The binder covered a patch of a PemK/MazF family toxin, from a Bacteroidota type II toxin-antitoxin system, where a phenylalanine-rich C-terminal helix lies beside strands, loops and a short helical segment.

Target: MASTIYKKWDIVLVDLNPTKGSEISKVRPCLVVSPNSVNTYMNTIVVVPFTSKPKGFPFRISTKHKGIAGELCFDHIKSIDKSRIVKTDGAIEKPLRTTINNLLFEFFNE

Starting minibinder, 76 residues: GDDMGDADADAMLRALFKRLMRRVREIGDDSDFSFEELYQNLLAFLELFLARQGFSPKRFERLAKRFRKIYERMMS

A model of the two together, with the target as the first chain:
Amino acid sequence: MASTIYKKWDIVLVDLNPTKGSEISKVRPCLVVSPNSVNTYMNTIVVVPFTSKPKGFPFRISTKHKGIAGELCFDHIKSIDKSRIVKTDGAIEKPLRTTINNLLFEFFNE
Amino acid sequence: GDDMGDADADAMLRALFKRLMRRVREIGDDSDFSFEELYQNLLAFLELFLARQGFSPKRFERLAKRFRKIYERMMS
Repeated sequence: MASTIYKKWDIVLVDLNPTKGSEISKVRPCLVVSPNSVNTYMNTIVVVPFTSKPKGFPFRISTKHKGIAGELCFDHIKSIDKSRIVKTDGAIEKPLRTTINNLLFEFFNE
Repeated sequence: GDDMGDADADAMLRALFKRLMRRVREIGDDSDFSFEELYQNLLAFLELFLARQGFSPKRFERLAKRFRKIYERMMS
């Protein structure tokens, strides 16, 4: 398998099953939020999952992916092994990137 | 290992743990997280913080192991 470089702002499909490699409906889109220095050199990256079942929690951003409405669930940010990434599936739209960075920055300012 | 002293690393990680826990509680109800899910969530923020500081993969791995121990102690 060719090594794929995942970049900040990529949307990746991630296998979230407990056992890697099972067939399945548990592949979810996630937004890569780790900087490219991490993405290039570490076995893990930091992602924020999408959900199609919005709950309206304060630390979430409403958005669309491939025309499907959902939320970026920053309260469920997680570190994942790159081996769980099935493929890259687009990138987050540019106007949201500033909003997302501000949200993450505010997390560290407290 | 790296030359960052253990006491200095522990002090930094305890300070980060407290900041991160405060923020996690502000953004949601942490009763939704299992013990491991909360750890993975805090580890994600630690990883982002250390990347901004320019830490090497070796330093990250060492600090992550120490952070796990601090997490277990503080959450027991």

Every structure here was predicted, and every effect on binding was judged from a model's assessment of the interface, not measured. Each variant was built on the incumbent, the best design so far, and replaced it only by ranking higher.

The first step, Phe33Asn, changed a binder loop residue that rested against target His76. It was predicted to weaken binding. The variant could not be placed reliably on the target, but a small amide would plausibly cover the histidine less well than a broad aromatic ring.

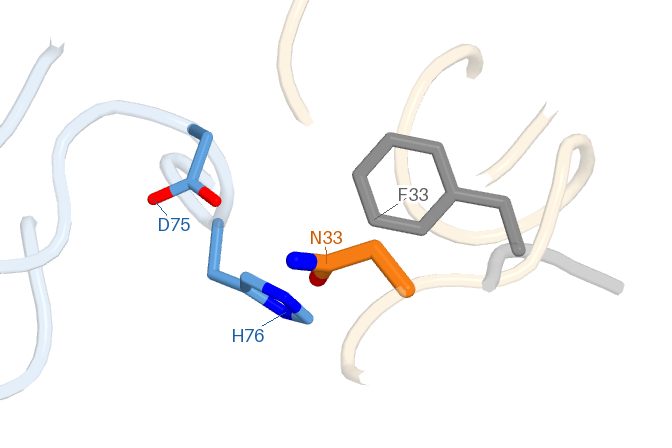
Phe33Asn laid onto the earlier pose, with the old side chain gray, the new one orange and target Asp75 and His76 blue. Dashes in these pictures mark polar contacts in a single prediction; the text follows the consensus of the predictions, so the two can differ.

Arg22His, in the binder's first helix, replaced an arginine that formed a salt bridge with the target's terminal Glu110. The substitution was computed to be unfavorable, and no dependable complex emerged. Histidine is shorter, mostly neutral and a poorer helix former, and any of those differences could have mattered.

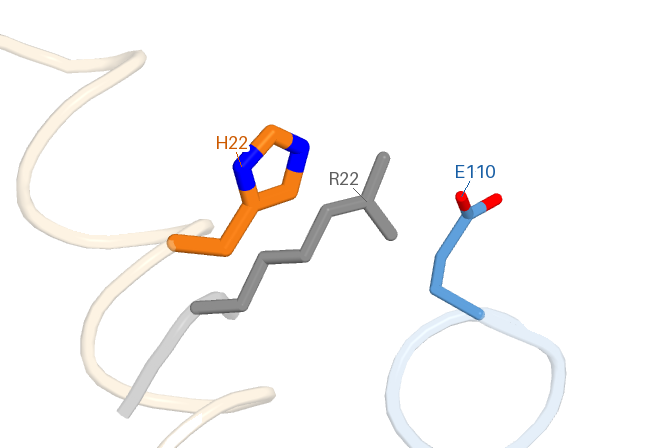
Arg22His laid onto the earlier pose, with target Glu110.

Val24Glu altered a position in the same helix that had no consistent contact with the target. Predicted binding weakened, and the binder's placement became uncertain. Since this position lay near target Phe107, I suspect the carboxylate was poorly suited to its nonpolar surroundings.

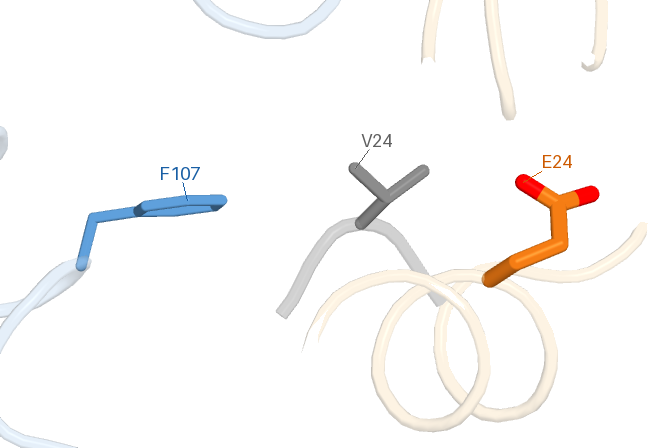
Val24Glu laid onto the earlier pose, with target Phe107.

Phe60Gln exchanged a ring in the binder's third helix, lying against target Met42, for an amide. This was predicted to strengthen binding greatly, and the variant became the incumbent. Gln60 still touched Met42, while binder Glu47 lost its contact with target Val46. Those contacts did not explain the gain, though the position evidently had no need of an aromatic ring.

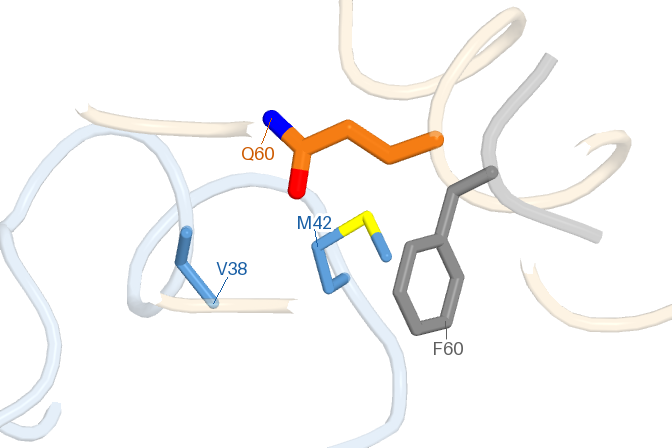
Phe60Gln with target Val38 and Met42.

The next step paired Arg23Ile with Phe45Thr. Binder Arg23 had hydrogen-bonded to the backbone of target Glu106 and leaned on Phe107, while Phe45, in the binder's second helix, sat among target Ile77, Phe107 and Phe108. The pair was computed to be strongly unfavorable, leaving no trustworthy pose. Isoleucine has no side-chain hydrogen-bond donor and threonine fills far less space than phenylalanine, so either could have been responsible.

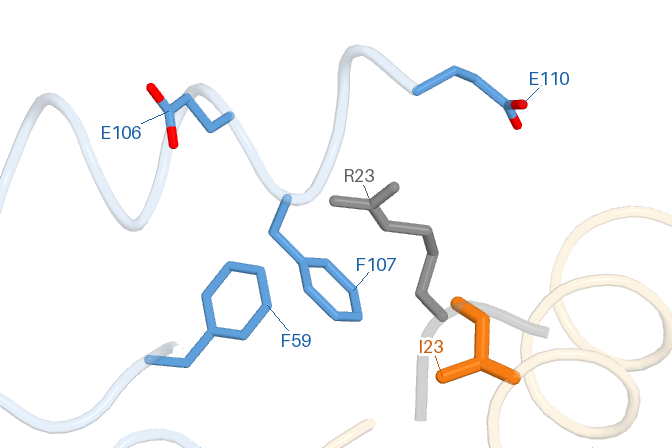
Arg23Ile laid onto the earlier pose, with target Phe59, Glu106, Phe107 and Glu110.

Leu20Tyr and Phe33Thr came together, the leucine having had no regular target partner and the phenylalanine having covered target His76. Binding was predicted to weaken sharply. Tyr20 reached target Phe107 and hydrogen-bonded to the backbone of Asp75, but Thr33 made no lasting contact, and binder Arg52 came away from target Phe105. Losing the loop's ring again seemed a likely cost, although the tyrosine may have contributed despite its new contacts.

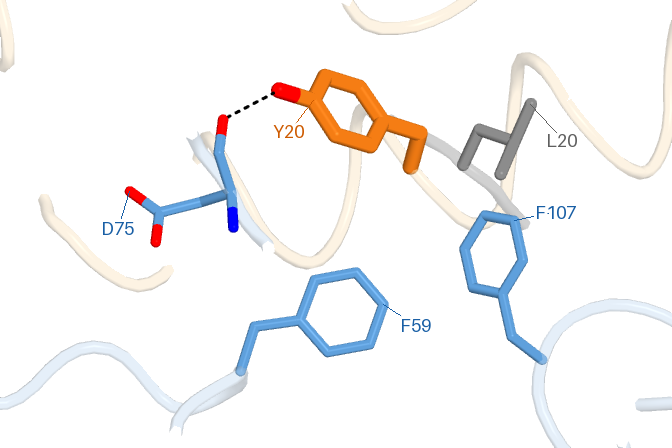
Leu20Tyr, with the old binder laid onto the new pose, beside target Phe59, Asp75 and Phe107.

Gln40Leu and Phe45Trp both fell in the binder's second helix. Gln40 shared a backbone-to-backbone hydrogen bond with target Ser79, and Phe45 contacted target Ile77, Phe107 and Phe108. Computed to be strongly favorable, both substitutions joined Gln60 in the incumbent. Leu40 kept the backbone bond, and Trp45 retained the old partners while also reaching target Leu104. Binder Leu20 and Val24 now settled against target Phe107. The larger indole probably filled this hydrophobic hollow more completely, but the step did not separate its effect from the leucine's.

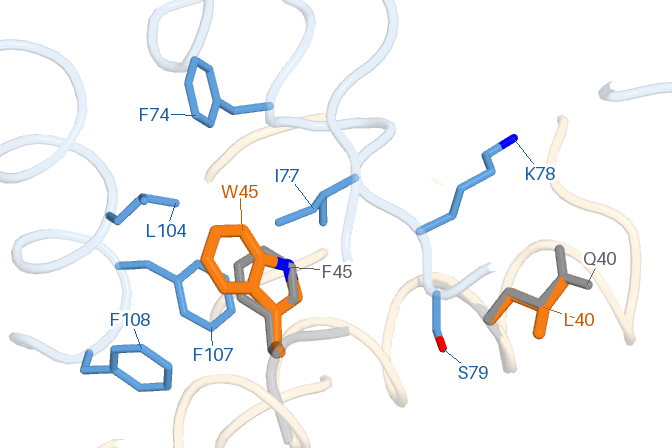
Phe45Trp and Gln40Leu with target Ile77, Ser79, Leu104, Phe107 and Phe108.

Arg23His with Asn41Tyr changed two binder residues that hydrogen-bonded to the target's main chain. Arg23 now did so at Glu106 and Phe107, also lying against the latter, and Asn41 at Asp75 and Ile77. The combination was predicted to weaken binding severely, and its geometry could not be assigned. Bonds to a backbone demand a particular reach and angle, which the two rings may have been unable to supply.

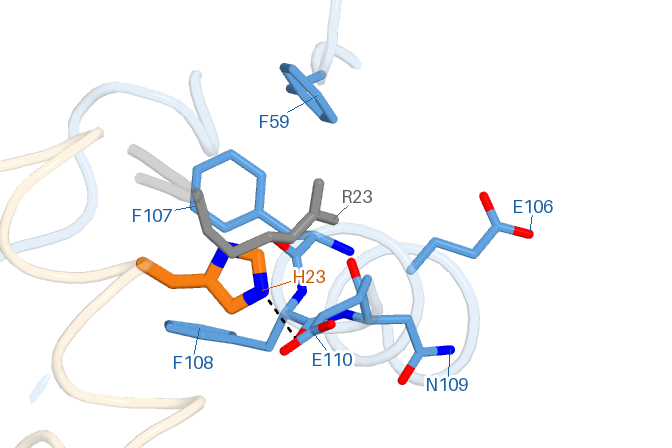
Arg23His with target Phe59, Glu106, Phe107 and Phe108.

Leu48Trp enlarged a second-helix residue that nestled against target Ser34, Val46 and Phe108. It was computed to be highly unfavorable, with no convincing docked arrangement. The simplest reading was that a space suited to leucine could not take a rigid indole, even just one turn from Trp45.

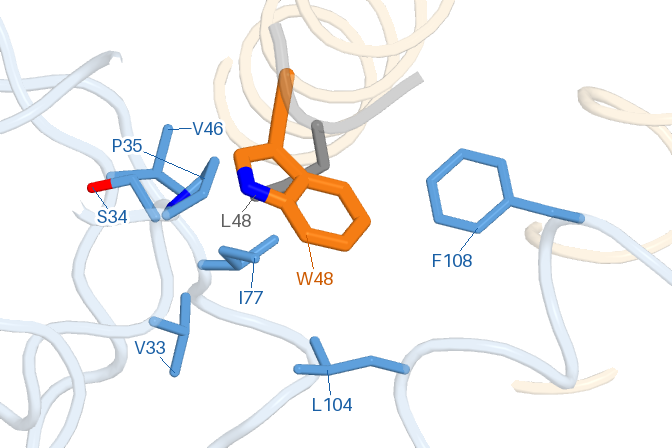
Leu48Trp with target Val33, Ser34, Val46 and Phe108.

Leu20Pro and Phe49Tyr replaced binder residues touching target Phe107 and Phe108, respectively. Together they were predicted to weaken binding greatly. Both new residues kept those partners, but binder Arg23 lost its hydrogen bonds to the target backbone and Val24 left Phe107. Proline lacks the amide hydrogen needed within a helix, and the losses lay a turn away from it, so distortion of the first helix seemed the likelier cause.

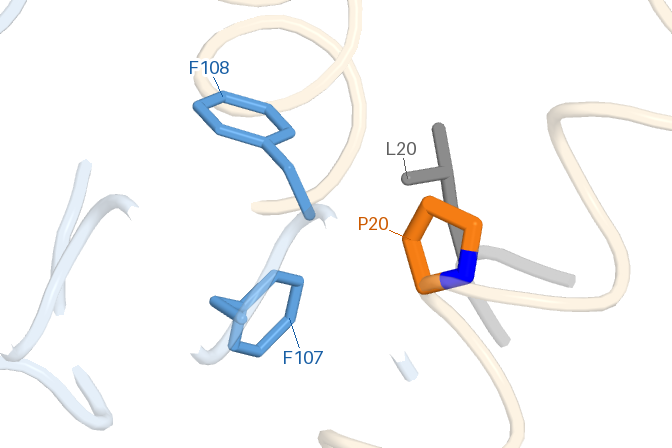
Leu20Pro with target Phe107 and Phe108.

Leu40Arg was tried with Ala44Asn. Binder Leu40 held the backbone bond to target Ser79, and Ala44 was tucked against target Val46, Ile77, Lys78 and Ser79. The result was computed to be very unfavorable, and the model found no settled pose. Asparagine may have been too large and polar for the methyl group's niche, while arginine could have been repelled by nearby target Arg84.

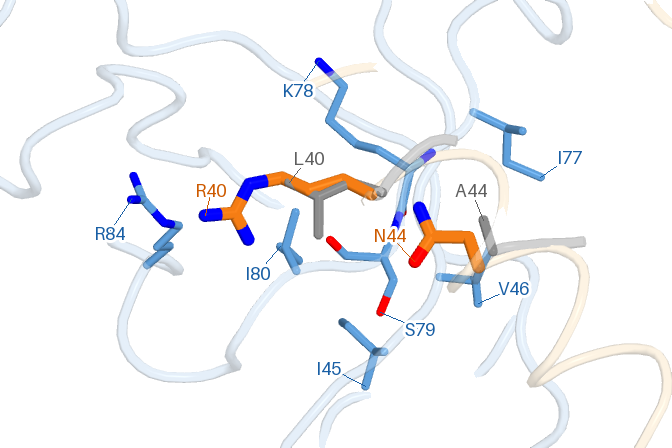
Ala44Asn and Leu40Arg laid onto the earlier pose, with target Val46, Ile77, Lys78, Ser79 and Arg84.

Arg22Lys returned to the binder arginine paired with target Glu110. Predicted binding was essentially unchanged, so the incumbent kept Arg22. Lys22 made no persistent target contact, suggesting that the salt bridge itself was dispensable. What lysine preserved and histidine had not may have been positive charge or a preference for helix.

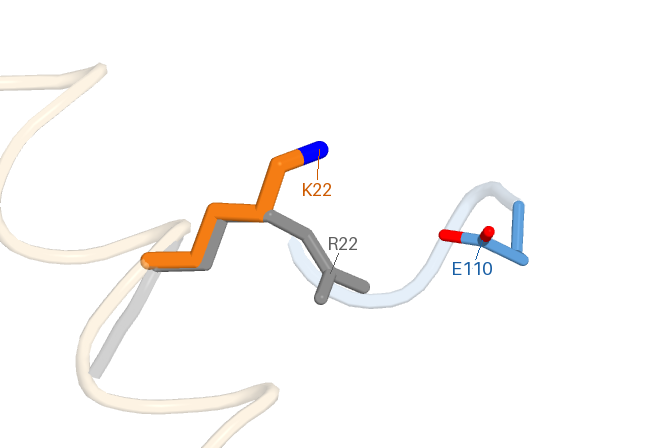
Arg22Lys with target Glu110.

Trp45Tyr swapped the binder ring lodged among target Ile77, Leu104, Phe107 and Phe108. A large weakening of binding was predicted. Tyr45 gained a hydrogen bond to the backbone of target Phe74 but no longer reached Leu104, and binder Val24 lost touch with target Phe107. The new bond apparently could not make up for poorer hydrophobic filling, which supported a real contribution from the indole.

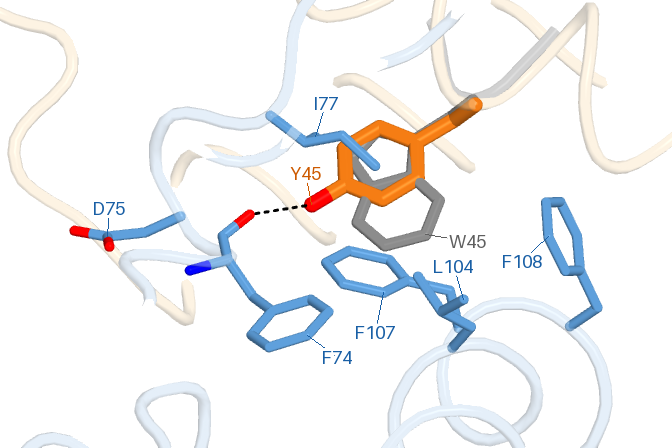
Trp45Tyr with target Phe74, Ile77, Leu104, Phe107 and Phe108.

Glu47Leu was combined with Phe49Tyr. Binder Glu47 had hydrogen-bonded to target Thr44 and Ser79, and Phe49 lay against target Phe108. The pair was computed to be favorable and passed into the incumbent. Leu47 traded the hydrogen bonds for contact with target Val46, while Tyr49 stayed on Phe108. Binder Leu48 shifted from target Ser34 to Val33, and binder Pro57 and Lys58 picked up target Ser37 and Tyr41, respectively. Leucine may have been cheaper to bury than a carboxylate, though neither substitution was tested alone. The tolerance of Tyr49 here also pointed to proline as the trouble in its earlier pairing.

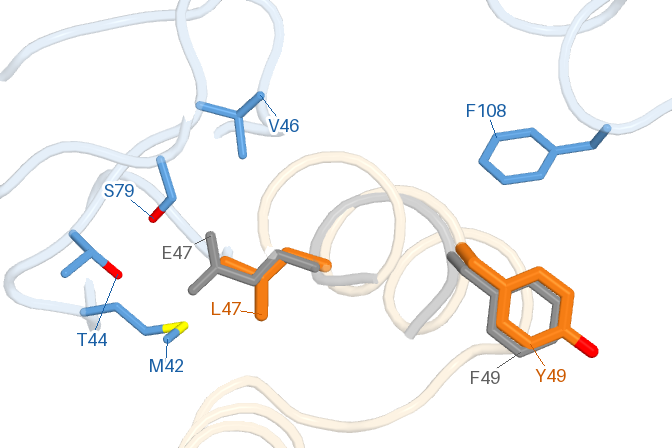
Glu47Leu and Phe49Tyr with target Thr44, Val46, Ser79 and Phe108.

Arg19Lys shortened a first-helix side chain that hydrogen-bonded to the backbone of target Phe108. The effect was computed to be about neutral, and the arginine stayed. Lys19 only grazed Phe108, so that hydrogen bond probably contributed little.

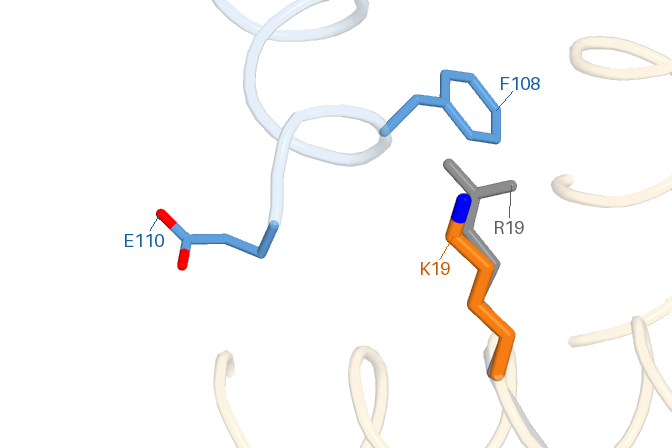
Arg19Lys with target Phe108 and Glu110.

Arg22Val and Ala44Leu replaced the binder's partner for target Glu110 and the alanine enclosed by target Val46 and Ile77 through Ser79. They were predicted to weaken binding drastically, and no reliable contacts could be read. Crowding at position 44 would fit both this and the asparagine variant, but valine at 22, uncharged and a poor helix former, could have shared the blame.

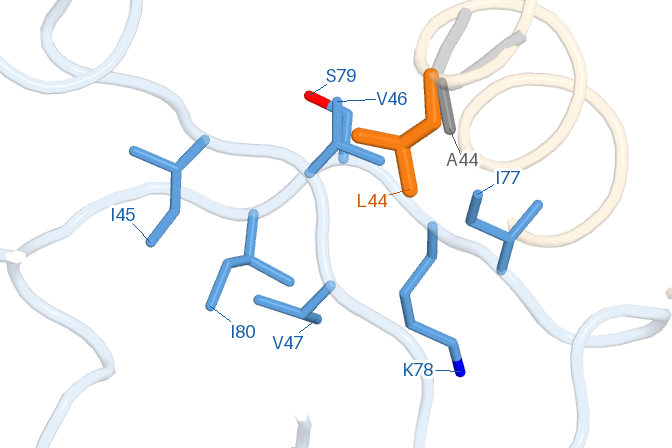
Ala44Leu laid onto the earlier pose, with target Val46, Ile77, Lys78 and Ser79.

Leu48Met came with Pro57Arg. Binder Leu48 contacted target Val33, Val46 and Phe108, and Pro57, in the third helix, met target Ser37 and Tyr41. This step was computed to be strongly unfavorable, leaving the binding mode unresolved. Flexible methionine may have fitted less snugly than branched leucine, or a long charged arginine may have disturbed the proline's compact contact.

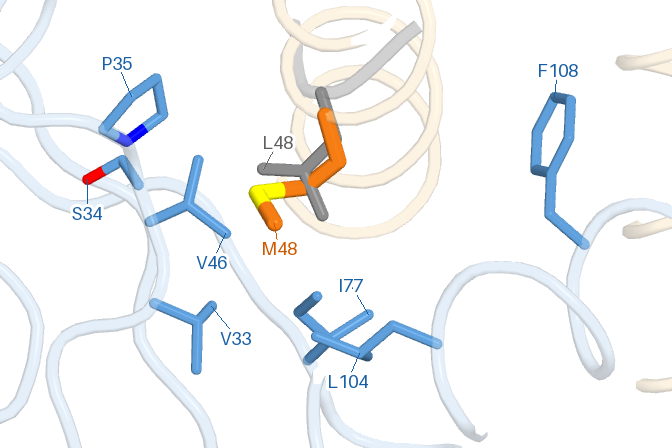
Leu48Met with target Val33, Ser34, Val46 and Phe108.

Leu40Glu and Leu47Phe changed the binder leucines that bonded through the backbone to target Ser79 and touched target Val46, respectively. Binding was predicted to stay much the same, and neither was kept. Glu40 preserved the backbone bond and added a salt bridge to target Arg84. Phe47 spread across target Met42, Val46 and Ser79, and binder Pro57 also reached Met42. The added contacts brought no computed benefit, perhaps because desolvation or strain offset them.

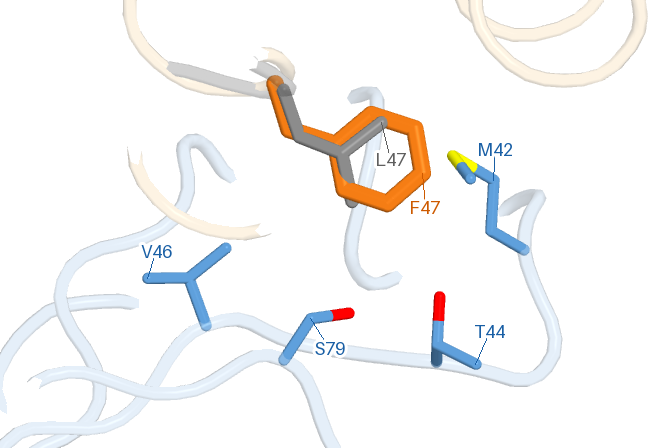
Leu47Phe with target Met42, Thr44, Val46 and Ser79.

The best design of the series carried Gln40Leu, Phe45Trp, Glu47Leu, Phe49Tyr and Phe60Gln, and was predicted to bind far more strongly than the start.

Final sequence: GDDMGDADADAMLRALFKRLMRRVREIGDDSDFSFEELYLNLLAWLLLYLARQGFSPKRQERLAKRFRKIYERMMS

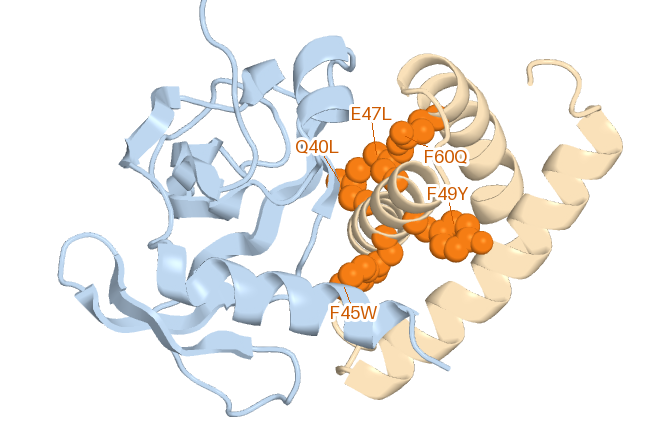
The final complex, with the target pale blue, the binder pale orange and side chains that differ from the start as orange spheres.

The predictions favored a binder whose second helix fitted the target's hydrophobic patch closely: tryptophan at 45 reaching target Leu104 amid Ile77, Phe107 and Phe108, leucine at 48, and probably a residue as small as alanine at 44. Leucine at 47 and tyrosine at 49 were favored as a pair, and glutamine was preferred to phenylalanine at 60. Around that center, the best design kept binder Leu20 and Val24 against target Phe107, binder Phe33 on target His76, and binder Arg23 and Asn41 bonded to the target backbone, although those last two were only ever changed in pairs.

Binder positions 19 and 22 accepted lysine in place of arginine, and position 40 held its backbone bond with glutamine, leucine or glutamate. The predictions argued against tyrosine at 45, tryptophan at 48, histidine at 22, an acid at 24 and small polar residues at 33, and less directly against bulk at 44 or proline within the first helix. Overall, they favored side chains matched in size to each hydrophobic site over ones that merely added a hydrogen bond or salt bridge.